# Designing a minibinder against a HicA-like toxin

How can a small protein grip a surface that mixes greasy side chains, charges and exposed backbone? This site on the HicA-like toxin of a bacterial HicAB toxin-antitoxin system poses that problem for a 66-residue minibinder.

Target: MSFKYNAHTLSAIEKLLQEAGYQIRYEKGNFQSGYCIIEERKVVVMNKFLNTESRINVLIDILQGLTIVETDLSPASQKYYRLIQAAVSTPSDHSSETEVES

Starting binder: QSEARKELRRLVREAREKFPYNFSGENKRQVKKLEKNELSEEEMKEMIGQVKTMLKILERIKKEFQ

Nothing here is measured: all structures and binding effects are computed. Each mutant is made from the current lead and compared with it, and only improvements carry forward. Residues belong to the binder unless marked as the target's.

## Mutant 1

Problem: Strand residue N22 pairs with target Y35. In helix 3, I57 touches target E27 and F31, and F65 covers the patch around target I38. Does N22->I/I57->D/F65->S improve or worsen binding?

Solution: It greatly worsens predicted binding. No reliable pose emerges; losing two hydrophobic side chains is a plausible cause.

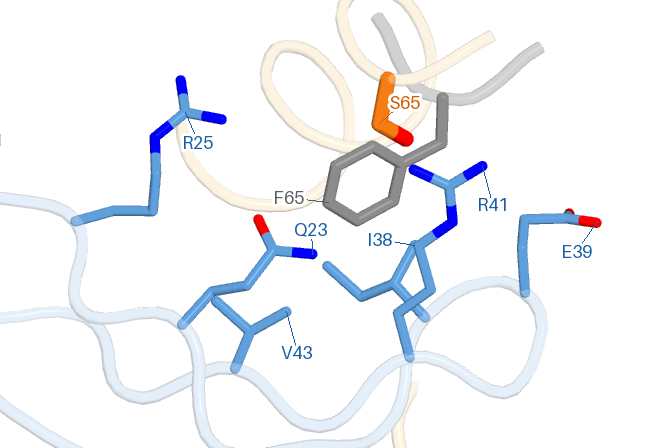
F65->S, overlaid on the earlier pose near target I38, R41 and V43, with old side chain gray, new orange and target blue. Dashes in these pictures mark polar contacts in a single prediction; some don't hold up in repeat predictions, and the text doesn't count them.

## Mutant 2

Problem: K62 in helix 3 rests against target I38 and E39. Evaluate K62->V: better binder, worse or equivalent?

Solution: A worse binder, as modelled. Valine reaches only target I38, while F19 and F65 lose contacts, suggesting that lysine supports the surrounding packing.

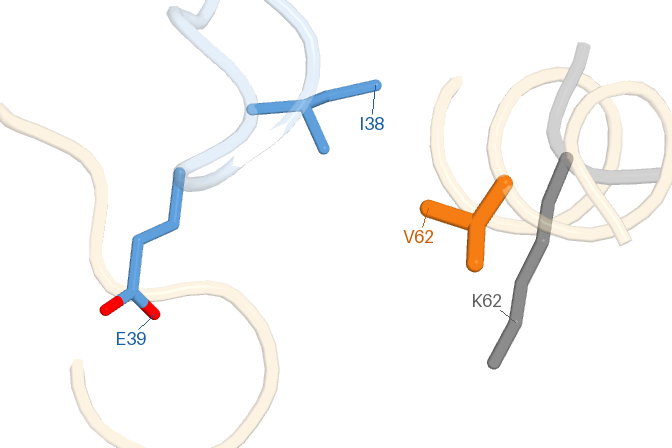
K62->V beside target I38 and E39.

## Mutant 3

Problem: Along helix 3, T53 meets target G29 through F31, I57 target E27 and F31, and K62 target I38 and E39. Would T53->S/I57->L/K62->Y bind any differently?

Solution: Yes, more weakly, by prediction. S53 and Y62 gain hydrogen bonds and L57 reaches target V45, but reduced packing at positions 53 and 65 may outweigh this.

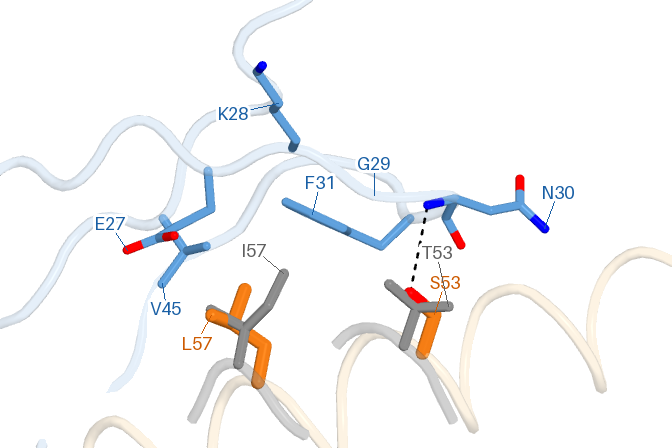
I57->L/T53->S near target E27, N30, F31 and V45.

## Mutant 4

Problem: I57 lies against target E27 and F31; farther along the helix, E64 forms a salt bridge with target R25. What verdict would you give I57->W/E64->Q?

Solution: Very unfavourable; computed binding falls steeply. Q64 hydrogen-bonds to target R25 and W57 adds target K28, but T53 loses target N30. The bulky indole may fit this loop poorly.

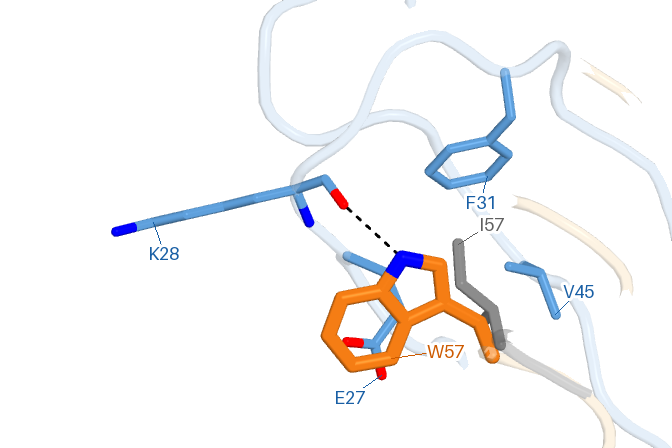
I57->W near target E27, K28 and F31.

## Mutant 5

Problem: Loop residue G25 hydrogen-bonds through its backbone to target D61, E26 in helix 2 grazes target Q32, and K62 contacts target I38 and E39. Does G25->L/E26->K/K62->E help or hurt?

Solution: It hurts predicted binding badly. K26 meets target Q32, and E62 pairs with target R41 but nears negatively charged target E40. The pose shifts, L25 has no stable contact and Y21 loses several. Charge repulsion or lost glycine flexibility could contribute.

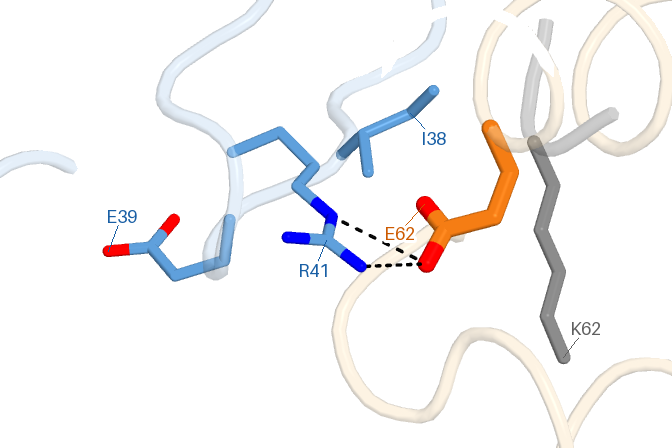
K62->E near target I38, E39 and R41.

## Mutant 6

Problem: P20, in the loop before the strand, only brushes target Y35 through I37. Is P20->N better, worse or equivalent?

Solution: Better in the model, and it becomes the current lead. N20 settles against target I37, with which F19 gains a backbone hydrogen bond. Removing proline's ring probably frees the chain to extend its strand pairing.

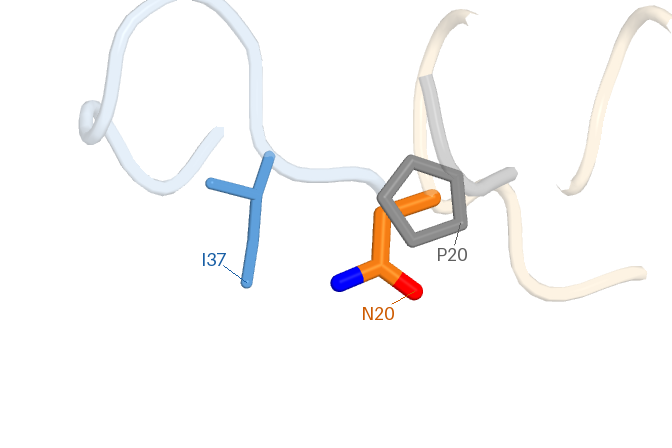
P20->N beside target I37.

## Mutant 7

Problem: Strand residue Y21 lies along target G34 through C36, while M54 and I57 in helix 3 share target F31. Would Y21->S/M54->I/I57->K change binding?

Solution: Yes, it is expected to be far weaker. No trustworthy pose explains why, though losing the aromatic ring and adding charge beside a phenylalanine are reasonable suspects.

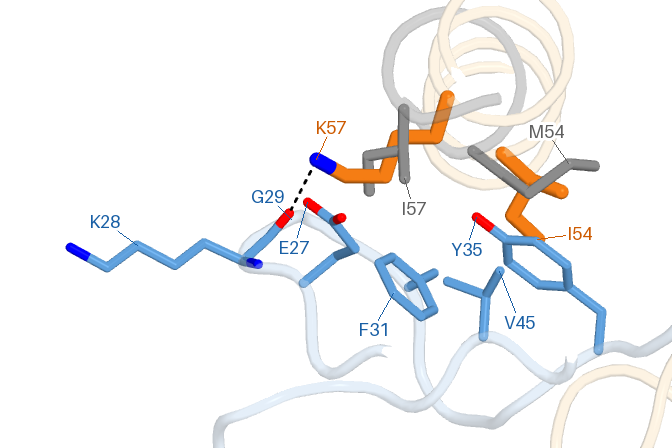
I57->K/M54->I with target E27, F31 and V45.

## Mutant 8

Problem: F19 in helix 1 touches target I38 and pairs with the backbone of target I37. What is your verdict on F19->L?

Solution: Unfavourable; modelled binding drops. Leucine merely skims the target strand and the hydrogen bond disappears, so an aromatic ring may help hold this backbone in place.

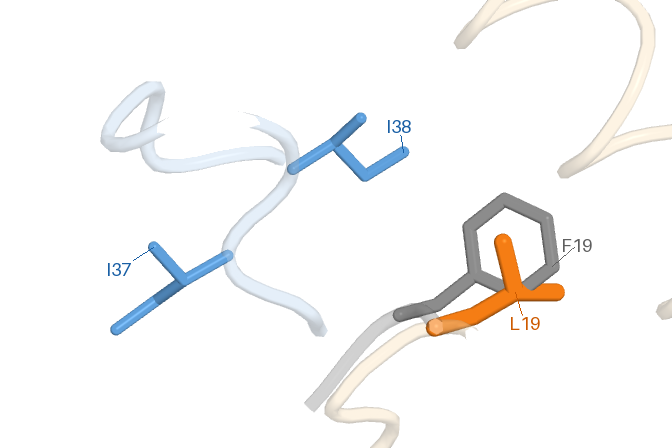
F19->L beside target I37 and I38.

## Mutant 9

Problem: E64 forms a salt bridge with target R25. Can you tell whether E64->R improves or worsens binding?

Solution: Neither; the prediction looks neutral, and the current lead stays. Two positive charges now sit close together, so the bridge probably contributes little, perhaps because water screens it.

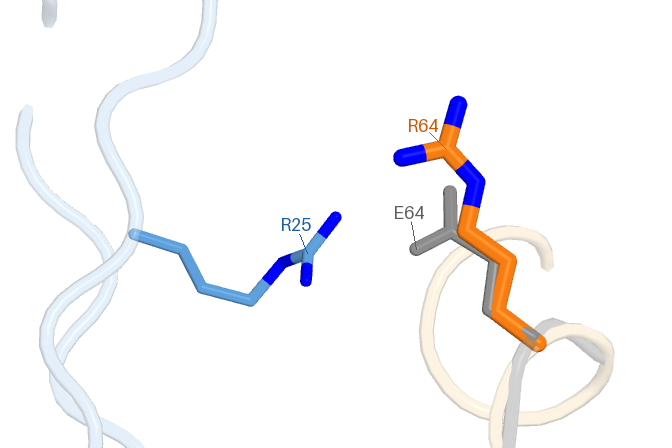
E64->R beside target R25.

## Mutant 10

Problem: Y21 hydrogen-bonds to the backbone of target Q32 and G34, while loop residue S24 lightly contacts target S33, I62 and their neighbours. Evaluate Y21->F/S24->A.

Solution: A better predicted binder; both replacements carry forward. F21 keeps the ring packing without those bonds. A24 pairs with the backbone of target S33 and touches target I62, and M54 reaches target V45. Longer backbone pairing may explain the gain, but neither replacement is isolated.

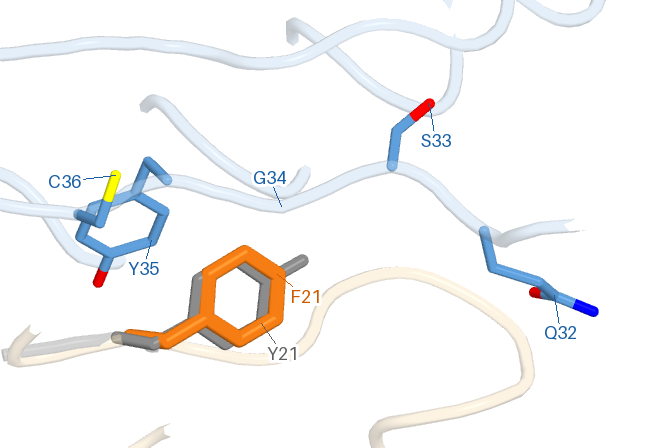
Y21->F along target Q32 through C36.

## Mutant 11

Problem: N20 now only grazes the target strand, F21 covers target G34 through C36, and K62 meets target I38 and E39. Would N20->V/F21->V/K62->V bind differently?

Solution: Yes, far more weakly in the model. The valines make scant contact, the pose moves, and backbone bonds to target Y35 and I37 vanish. These short, branched side chains apparently cannot sustain the packing.

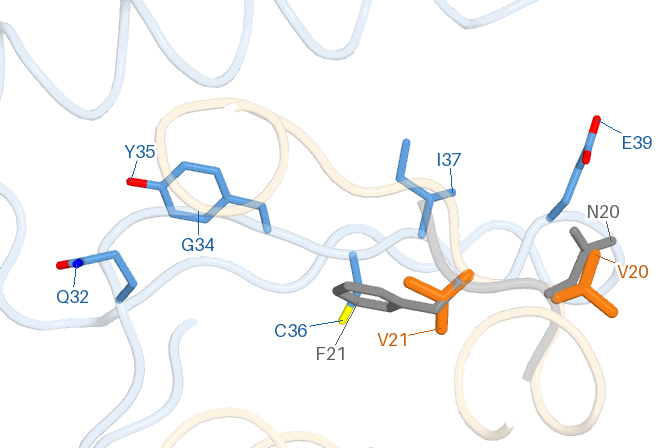
F21->V/N20->V near target G34 through I37.

## Mutant 12

Problem: In the strand, N22 pairs with target Y35 and F23 brushes target S33. How would you judge N22->H/F23->P?

Solution: Neutral; computed binding is about flat, so the mutant is set aside. H22 preserves the pairing and P23 stays peripheral. Gains elsewhere, including K28 against target D61, may offset lost hydrogen bonds to target Q32.

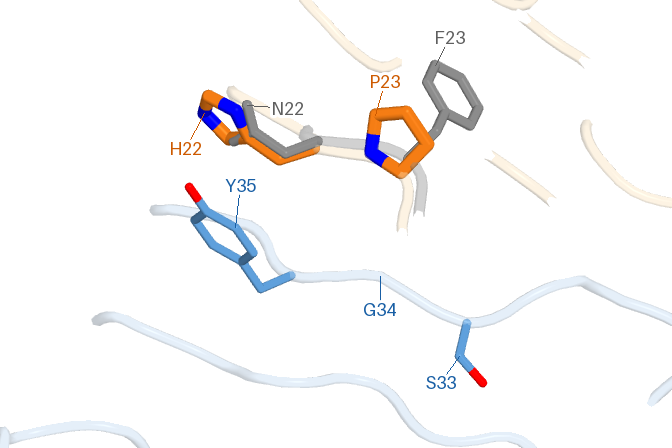
N22->H/F23->P near target S33, G34 and Y35.

## Mutant 13

Problem: F19 engages target I37 and I38, N22 target Y35, and M54 target F31 and V45. Does F19->Y/N22->H/M54->A improve or worsen binding?

Solution: It improves predicted binding, and all three enter the current lead. Y19 still touches target I38, though the backbone bond to target I37 now comes from N20. H22 adds a hydrogen bond to target Y35, A54 largely withdraws, and L58 meets target C36. The added bond may help, but histidine's earlier neutral showing suggests that context matters.

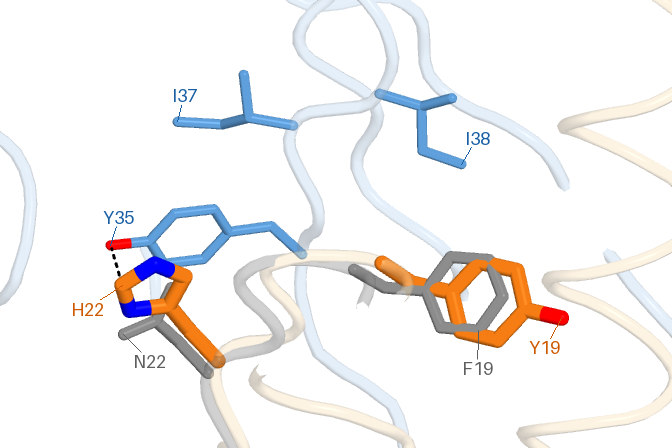
F19->Y/N22->H near target Y35, I37 and I38.

## Mutant 14

Problem: I57 contacts target E27 and F31, and F65 spans target I38, R41 and V43. Is I57->V/F65->M better, worse or equivalent?

Solution: Worse, as computed. V57 keeps the same partners, but M65 loses target V43. Despite gains elsewhere, the smaller side chains probably fill this surface less well.

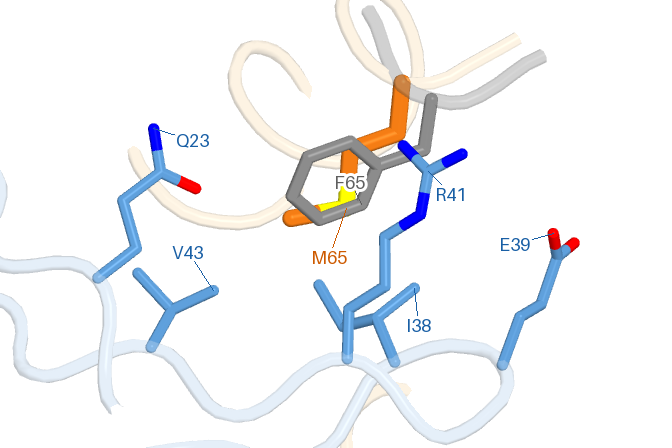
F65->M near target I38, R41 and V43.

## Mutant 15

Problem: F21 rests on target G34 through C36, and F23 hardly reaches target S33. Would F21->Y/F23->Y alter binding?

Solution: Yes, predicted binding weakens. Y21 regains its bonds to the target backbone and Y23 remains marginal, while H22 loses its extra bond to target Y35. Burying a hydroxyl may cost more than its hydrogen bonds repay.

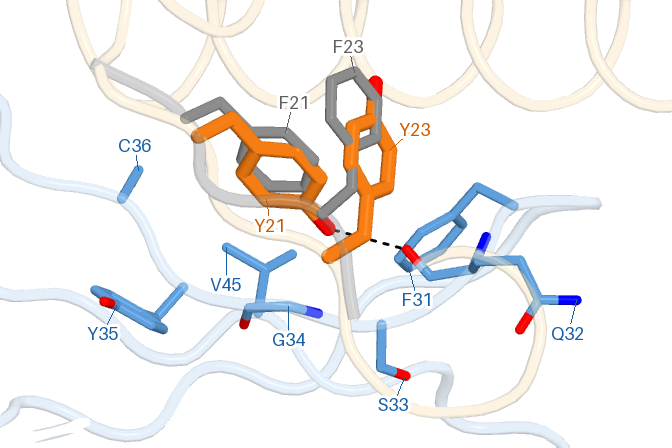
F21->Y/F23->Y along target F31 through C36.

## Mutant 16

Problem: A24 pairs with target S33 and touches target I62; L58 in helix 3 meets target C36. What verdict fits A24->Y/L58->W?

Solution: Unfavourable; modelled binding declines. Y24 adds target G34 and D61, and W58 target I38, yet the backbone pairing at 24 and H22's extra hydrogen bond are lost. The added bulk plausibly disturbs strand alignment.

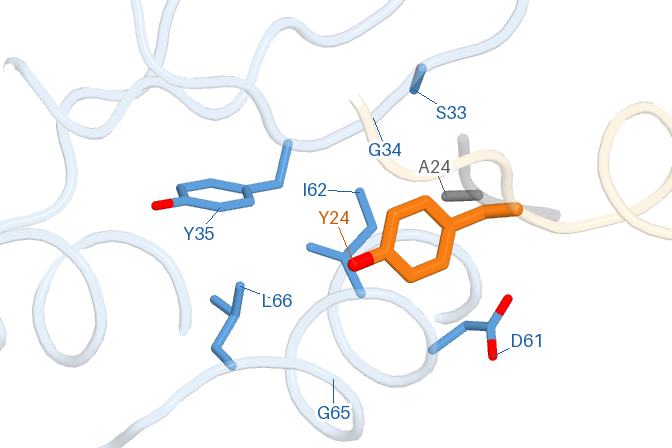
A24->Y near target S33, G34, D61 and I62.

## What the target wants

The best design is mutant 13, predicted to bind far better than the start. It carries F19->Y/P20->N/Y21->F/N22->H/S24->A/M54->A.

Final binder: QSEARKELRRLVREAREKYNFHFAGENKRQVKKLEKNELSEEEMKEMIGQVKTALKILERIKKEFQ

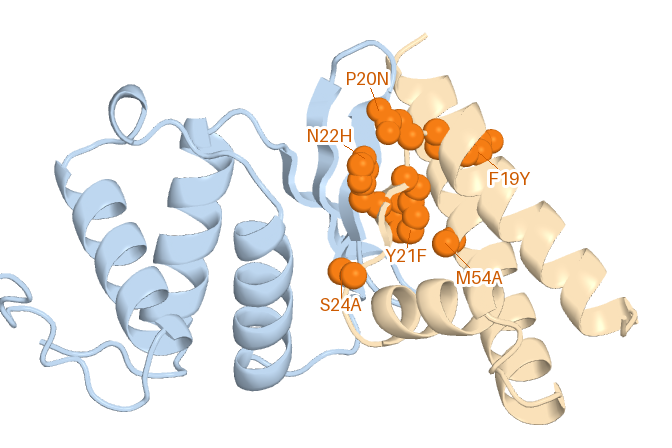
The final complex, with target pale blue, binder pale orange and side chains that differ from the start as orange spheres.

The predictions favour backbone pairing along target S33 through I37. The binder supports it with an aromatic ring at 19, asparagine rather than proline at 20, phenylalanine at 21, a hydrogen-bonding histidine at 22, and small residues at 24 and 25.

They also favour a helix that lays T53 and I57 against target F31, L58 against target C36, and I61, K62 and F65 around target I38. Position 54 can be small, and the charge at 64 seems to matter little.

They disfavour removing the rings at 19, 21 or 65, shortening K62, adding bulk at 24 or 25, and putting charge or a large ring at 57. Most of these lessons come from combined replacements, so individual contributions remain inferences.